User: A leucine near the target's N terminus sits surrounded by nanobody side chains, and I want to understand the interface around it. The target is a histone acetyltransferase Rv0428c-like SH3 domain-containing protein from Propionibacteriales, possibly just one domain of it.

Target: MQLTPAHLGERVVVRRILPGESGPSGGPAMTDVLGVLEEWGQDTIRVRRADGLLVEIALADAVSGKPIPPPPQPHRRRRPAPE

Starting nanobody: QVQLVESGGGSVQAGGSLRLSCAASGYTSSINFMAWFRQAPGKGDERVAVINTRSGQTNYADSVKGRFTISQDNAKNTVYLQMNSLKPEDTALYYCASWEVLYDTGIKYNWGQGTQVTVSS

Co-folded model of the target and the binder:
């Protein structure tokens, strides 16, 4: 998994196993969770979806994950320019 | 409508310490995260520390881990960056950012103007 605690506060996608469900070809069922990585715990992560739902994902069930917008752009102005 | 004002930058010898402050004002109750970034001459920007202002959870860049500490004062809407064991490679413009998660627009970022830190050998 590409995600680490260093992605705290970033927008991410996490592909997770859905426990007790099988996928179309007999492997585990999976789904993607998209949102902001709000917490990185010892055994879980918490991702806040855009609809406000906080999803807790066991690290053992996280198959893959990565940031999905670029990191915030560096500020480009030290202060407002006179206009 | 959040304004961020940094302070505490300056010049220091290698091995020294500095403490940066970032005061937030305006509609600060909606902030989810605050962070310190730095831009060194001729290099890209680096997020050096982040704090979830609601839970207190923090994270650090590997380059500063064990030397820098981000902390917050919830009563003052202020975050700090305590920088210890400073090295010449820590020389940069340090600036803070804040952001909130919005239902229909994603993430709204706010940026400070920055404060210069110079570490001489």
């Amino acid at each position: 998994m590409q995600l680490t605690p260093a992605h705290l506060g970033e927008r991410v996608v996490v592909r997770r196993i859905l426990p007790g469900e099988s996928g179309p070809s007999g492997g585990p069922a999976m789904t993607d969770v998209l949102g902001v990585l709000e917490e990185w715990g010892q055994d879980t992560i918490r991702v806040r979806r855009a609809d406000g739902l906080l999803v807790e994902i066991a690290l053992a069930d996280a198959v893959s994950g990565k940031p999905i917008p670029p990191p915030p752009q560096p500020h480009r102005r030290r202060r407002p320019a006179p206009e | 409508q959040v304004q961020l004002v940094e302070s505490g930058g300056g010049s220091v010898q290698a091995g020294g310490s500095l403490r940066l402050s970032c005061a937030a004002s305006g509609y600060t109750s909606s902030i989810n995260f605050m962070a310190w970034f730095r831009q060194a001459p001729g290099k890209g920007d680096e997020r050096v520390a982040v704090i979830n202002t609601r839970s207190g959870q923090t994270n650090y860049a590997d380059s500063v881990k064990g030397r820098f500490t981000i902390s917050q004062d919830n009563a003052k809407n202020t975050v700090y960056l305590q920088m210890n064991s400073l090295k010449p490679e820590d020389t940069a413009l340090y600036y803070c950012a804040s952001w909130e998660v919005l239902y229909d627009t994603g993430i709204k970022y706010n940026w400070g103007q920055g404060t210069q830190v110079t570490v001489s050998s």

Expert: That is target Leu8, which meets binder Phe33, Val50, Gln57 and Asn59, numbering each chain sequentially rather than by an antibody scheme. The binder's Arg47, Asn52, Gln57, Asn59 and Trp99 hydrogen-bond to the target's backbone, while CDR3 reaches across target Val36 to the turn at Ala50. Every structure and binding effect here comes from computer prediction of the complex and its interface, not from measurement.

User: What does S55F in CDR2 do?

Expert: It is predicted to diminish binding. Binder Ser55 only grazes target Glu39, and with phenylalanine no reliable binding arrangement emerges. A large hydrophobic ring may be a poor neighbor for this charged patch. The starting design remains the parent, meaning the best design so far, on which each round builds.

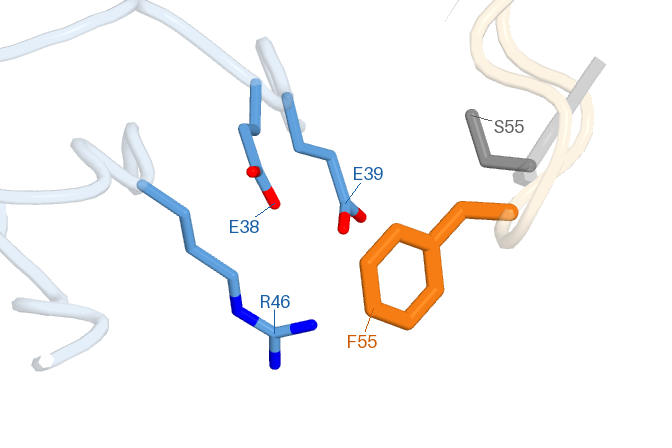
S55F beside target Glu38, Glu39 and Arg46, with the old side chain gray, the new one orange and target residues blue. Each close-up shows one of several predicted models, with close polar atoms joined by dashes; some don't hold up in repeat predictions, and the text doesn't count them.

User: And Y103K/K108N, both in CDR3?

Expert: Together they are predicted to boost binding, and both carry forward. Binder Tyr103 rests against target Ala50, Asp51 and Gly52, which Lys103 merely brushes. Binder position 108 has no lasting contact before or after. The contacts don't explain the gain, and neither edit can take the credit alone.

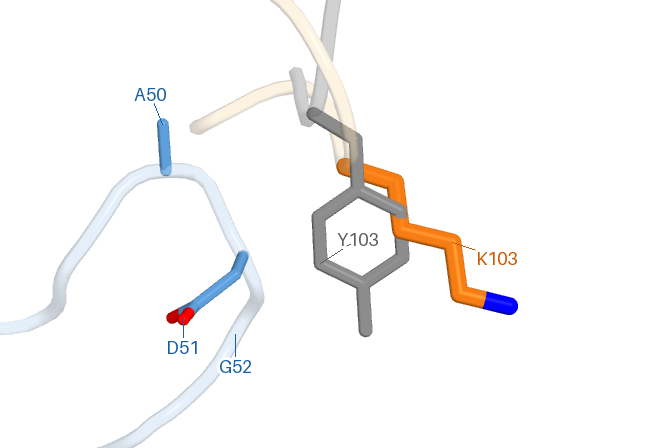
Y103K beside target Ala50, Asp51 and Gly52.

User: How does T105L fare in the same loop?

Expert: Predicted binding diminishes, so the parent stands. Binder Thr105 has no consistent partner on the target, yet the leucine variant cannot be placed with confidence. An effect on the loop's shape is possible, but the contacts offer no explanation.

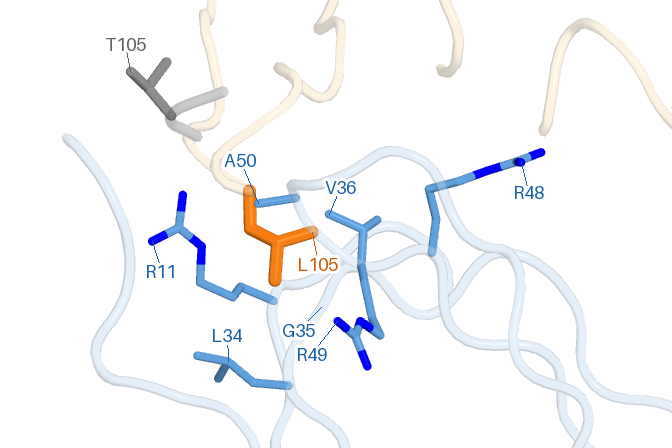
T105L overlaid on the parent's pose, near target Arg11, Val36 and Ala50.

User: What about G106Q next door?

Expert: This edit is also expected to diminish binding and is dropped. Binder Gly106 lightly touches target Arg11, whereas glutamine finds no stable contact, although binder Thr105 now meets target Ala50. Glycine allows backbone shapes that other residues resist, and the loop may benefit from that freedom.

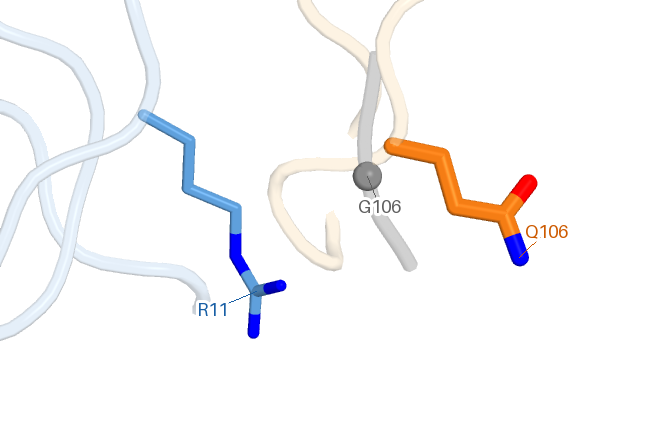
G106Q beside target Arg11.

User: Back in CDR2, what happens with V50Y?

Expert: It is predicted to diminish binding sharply, so valine stays. Binder Val50 makes a compact hydrophobic contact with target Leu8, and tyrosine leaves no convincing complex. With other binder side chains already crowding around that leucine, there is probably no room for the ring.

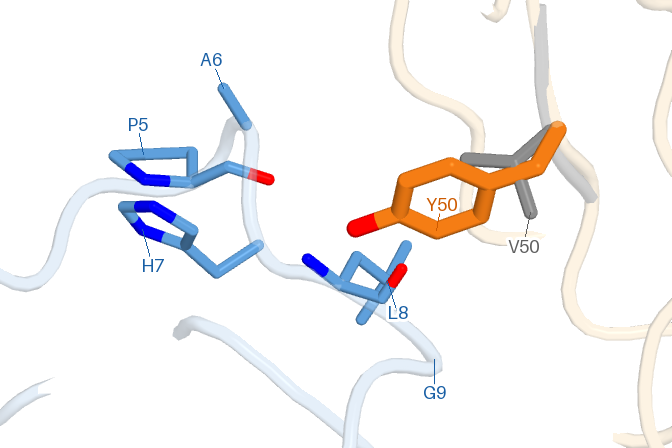
V50Y overlaid on the parent's pose, with target Pro5 through Gly9.

User: What does L102Q do in CDR3?

Expert: It boosts predicted binding and joins the parent. Leucine and glutamine alike only skim target Ala50, but binder Ile107 gains contact with target Arg11. A polar side chain may suit this lightly engaged position and let the loop settle differently.

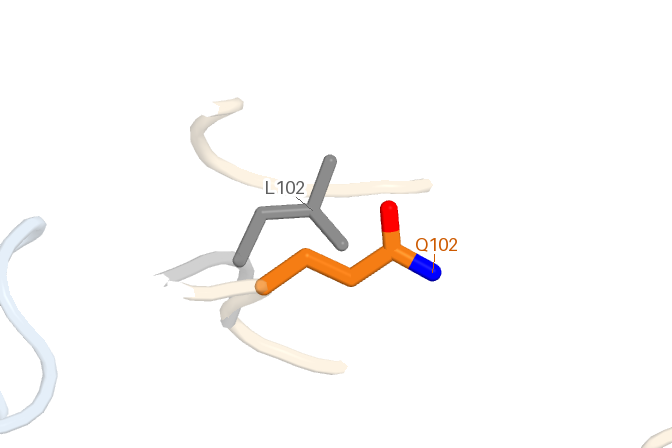
L102Q, with no target residue close enough to be drawn.

User: How about N59T/V101I, spanning CDR2 and CDR3?

Expert: The pair is predicted to diminish binding greatly and is not kept. Binder Thr59 retains asparagine's hydrogen bond to the backbone of target Pro5 and its contact with Leu8, and also bonds to Ala6. Binder Ile101 keeps valine's contacts with target Val36 and Arg48 but loses Ala50.

Elsewhere, binder Arg47 trades its hydrogen bond to target Ala6 for a salt bridge with Glu10, and binder Val50 loses target Leu8. New polar contacts may not repay disturbed packing, though the two edits' effects cannot be separated.

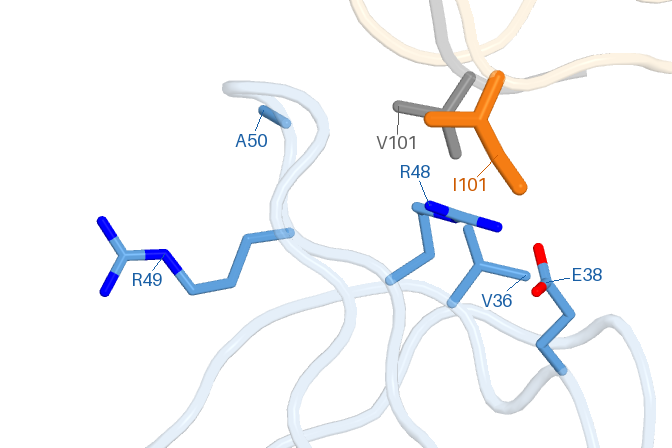
V101I among target Val36, Glu38, Arg48 and Ala50.

User: And V101S alone?

Expert: Serine is predicted to boost binding, making this the new parent. It gives up target Ala50 but stays against Val36 and Arg48, and it hydrogen-bonds to target Glu38, which valine's side chain cannot do. Binder Asn32 also bonds to that glutamate, while binder Gln102 and Ile107 gain target Gly52 and Glu10, respectively. A small hydroxyl group seems well matched to this partly charged surface.

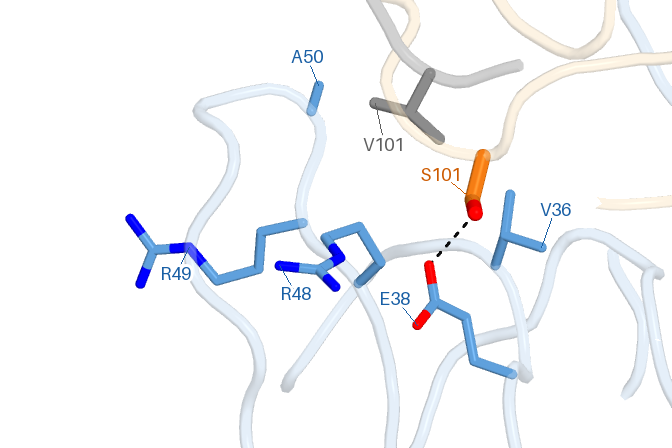
V101S among target Val36, Glu38, Arg48 and Ala50.

User: What comes of S101G/Q102D?

Expert: Modelled binding diminishes, and the parent is unchanged. Binder Asp102 leaves target Gly52 for Gly35, Ala50 and a salt bridge with Arg11. The pose shifts, and binder Phe33 reaches target Val36. However, Gly101 hardly meets that valine, and binder positions 101 and 32 lose their hydrogen bonds to target Glu38. Those losses plausibly outweigh the salt bridge.

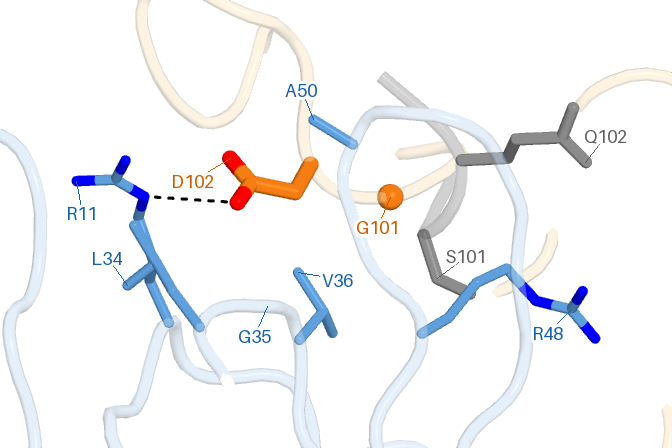
S101G/Q102D near target Arg11, Gly35, Val36 and Ala50, with the parent overlaid on the new pose.

User: What about S101R/Y109F, also in CDR3?

Expert: These edits are expected to diminish binding severely, and neither is kept. No dependable complex is predicted. In the parent, Ser101 nestles against target Val36, Glu38 and Arg48, while Tyr109 has no persistent contact. That makes the long arginine the likelier cause, though this round doesn't isolate it.

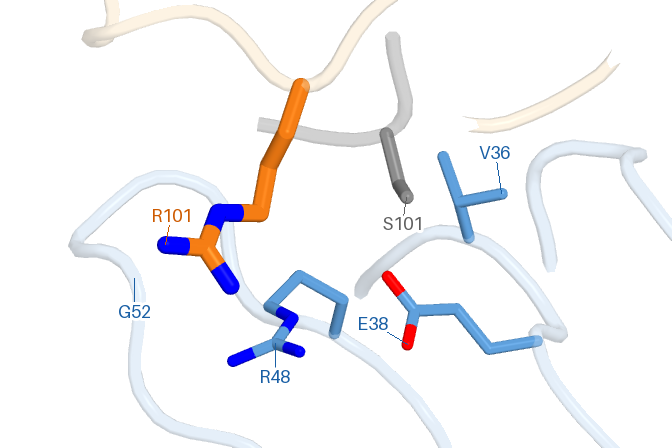
S101R overlaid on the parent's pose, near target Val36, Glu38 and Arg48.

User: What does W99S do near the start of CDR3?

Expert: It greatly diminishes predicted binding, so tryptophan stays. Binder Trp99 lies against target Gly9 and hydrogen-bonds to its backbone, whereas the serine variant has no trustworthy placement. Glycine leaves the backbone accessible to a broad ring, and serine is probably too short to replace either interaction.

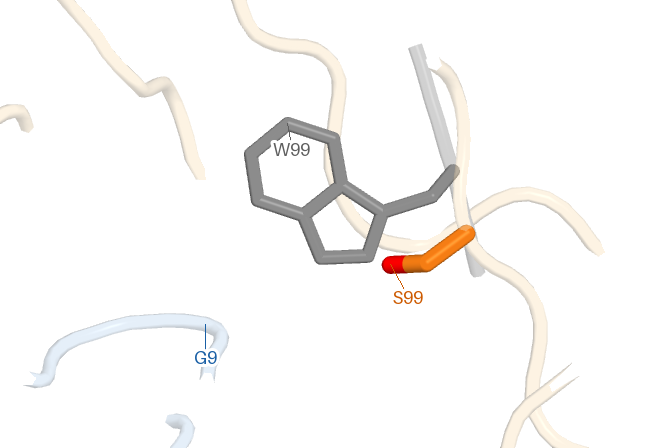
W99S beside target Gly9.

User: How does S101I compare with the parent?

Expert: Isoleucine is predicted to diminish binding and is set aside. It still touches target Val36 and Arg48 but has no hydroxyl for Glu38. The pose shifts, parting binder Gln102 from target Gly52 and binder Ile107 from target Glu10. Extra hydrophobic surface seems a poor exchange for serine's hydrogen bond.

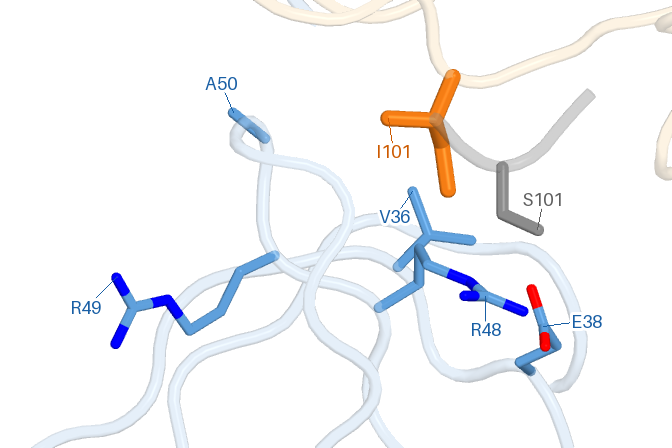
S101I among target Val36, Glu38 and Arg48.

User: And S101K?

Expert: Computed binding diminishes steeply, so Ser101 remains. The lysine variant yields no credible pose in place of serine's close fit. Lysine might look like a partner for target Glu38, but it is much longer than serine and would probably also bring positive charge close to target Arg48.

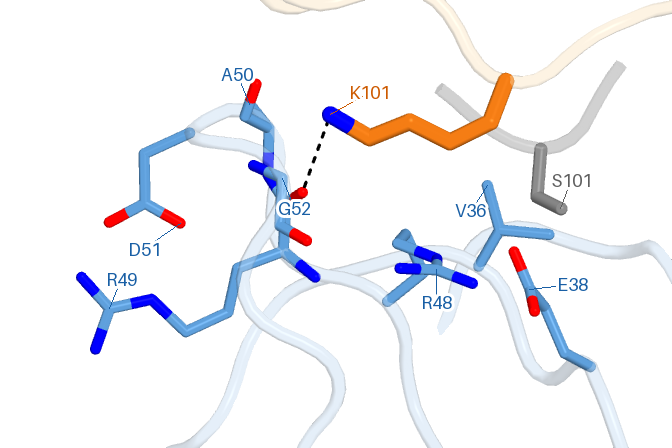
S101K near target Val36, Glu38, Arg48 and Asp51.

User: What happens with S101R/Q102R?

Expert: This pair is predicted to diminish binding heavily and is discarded. The parent's Ser101 bonds to target Glu38 and its Gln102 rests on target Gly52, but the variant's placement is too uncertain to assign contacts. Bulk and repulsion near target Arg48 are plausible causes, with each edit's share unknown.

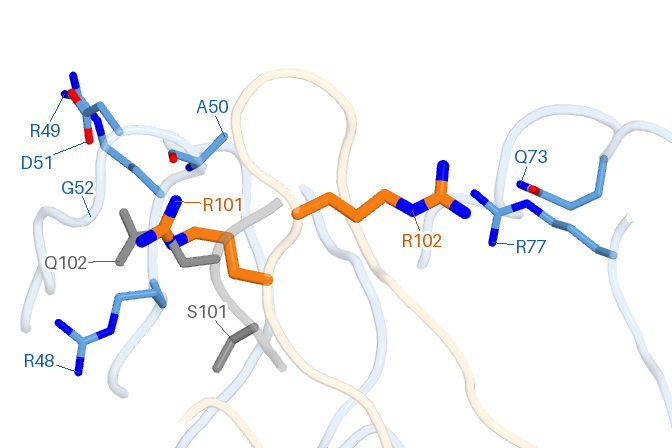
S101R/Q102R overlaid on the parent's pose, near target Arg48 through Gly52.

User: What is the effect of S101L?

Expert: Leucine strongly diminishes expected binding, and the parent holds. It leaves serine's partners, target Val36 and Glu38, and lies along Arg48, Arg49 and Ala50. Binder Phe33 gains target Val36, but binder Asn32, Gln102 and Ile107 lose target Glu38, Gly52 and Glu10, respectively. Accommodating leucine apparently unsettles its neighbors.

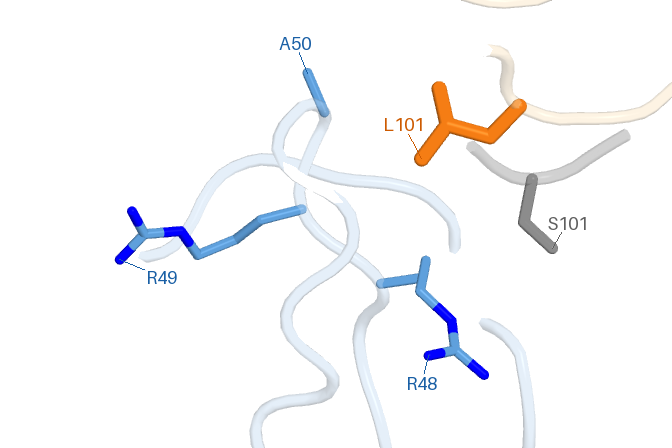
S101L beside target Arg48, Arg49 and Ala50, with the parent overlaid on the new pose.

User: How about S101W/Y109D?

Expert: Binding is predicted to diminish greatly, so neither edit carries forward. The variant has no well-defined complex. Tryptophan is probably too large for serine's place beside target Val36 and Glu38. Binder Tyr109 lacks a steady target partner, but replacing it with a charge could still disturb the loop.

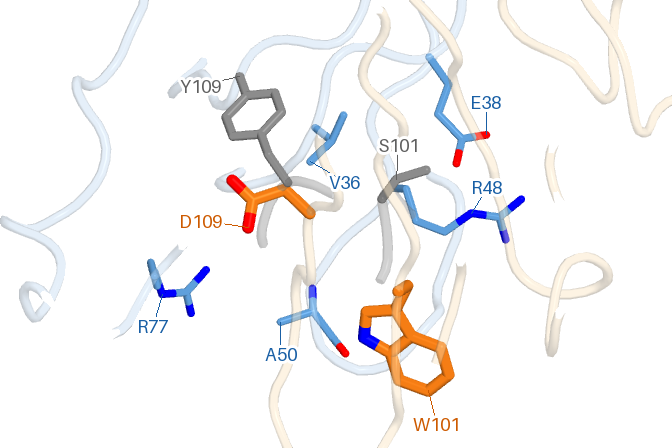
S101W/Y109D overlaid on the parent's pose, with target Val36, Glu38, Arg48 and Arg77.

User: What does K103E do?

Expert: This charge reversal is predicted to boost binding and enters the parent. Binder Lys103 only brushes target Ala50, whereas Glu103 lies against target Val36 and Arg11 and forms a salt bridge with the arginine. The backbone of binder Asp104 also hydrogen-bonds to that arginine, and binder Gln102 bonds to the backbone of target Ala50. Complementary charge seems to anchor this stretch of CDR3.

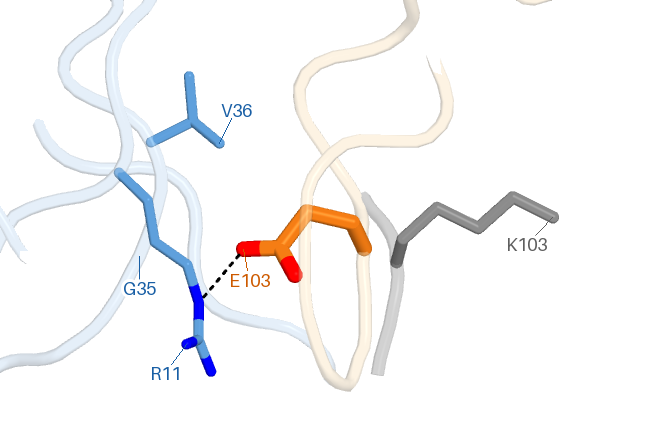
K103E beside target Arg11, Gly35 and Val36.

User: And S101L on this parent?

Expert: Again it is predicted to diminish binding sharply, and serine is retained. Leucine touches target Val36, Arg48 and Ala50, but the hydrogen bonds from binder positions 101 and 32 to target Glu38 vanish. Binder Gln102 also loses its hold on target Ala50. Having Glu103 in the binder does not appear to make leucine acceptable.

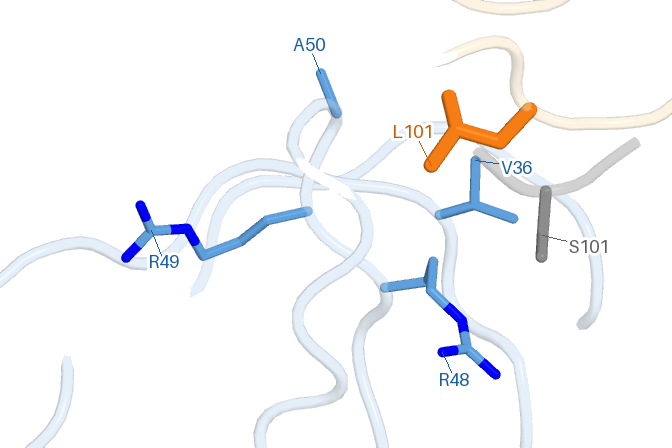
S101L near target Val36, Arg48 and Ala50, with the parent overlaid on the new pose.

User: Which design comes out best overall?

Expert: The one carrying V101S/L102Q/Y103E/K108N. Together these edits are predicted to boost binding greatly over the start, and the interface is modelled with confidence.

Final nanobody: QVQLVESGGGSVQAGGSLRLSCAASGYTSSINFMAWFRQAPGKGDERVAVINTRSGQTNYADSVKGRFTISQDNAKNTVYLQMNSLKPEDTALYYCASWESQEDTGINYNWGQGTQVTVSS

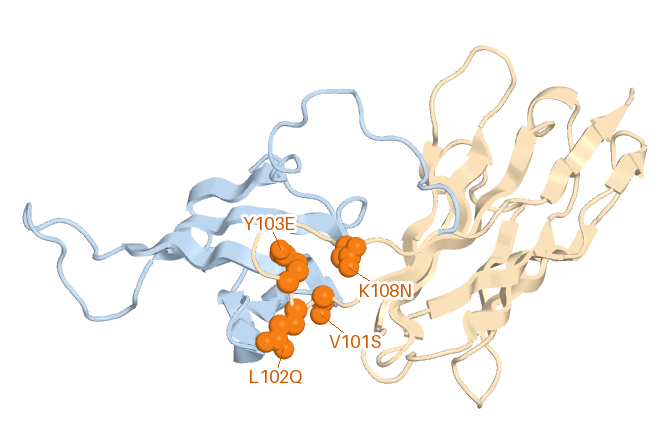
The whole final complex, with the target pale blue, the binder pale orange and side chains that differ from the start as orange spheres.

User: So what does this target want from a binder?

Expert: The predictions favor close packing around target Leu8 and Gly9, supplied by the binder's aromatic Phe33 and Trp99 and compact Val50. Around them, binder Arg47, Asn52, Gln57 and Asn59 join Trp99 in hydrogen-bonding to the target's backbone.

In CDR3, they favor a small hydrogen-bonding serine at 101, sharing target Glu38 with binder Asn32. They also prefer a polar glutamine at 102 beside target Ala50 and Gly52, and an acidic glutamate at 103 facing target Arg11. Binder Asn108 comes along, but its own contribution is unknown.

The predictions argue most strongly against leucine or lysine at binder position 101, tyrosine at 50 and shrinking Trp99 to serine. Arginine and tryptophan at 101 also fare badly, though only seen in paired edits. Isoleucine there is disfavored, as are S55F, T105L and G106Q. A new salt bridge is no guarantee of better predicted binding: here it accompanies a gain only when the packing on target Leu8 and the hydrogen bonds to target Glu38 are in place.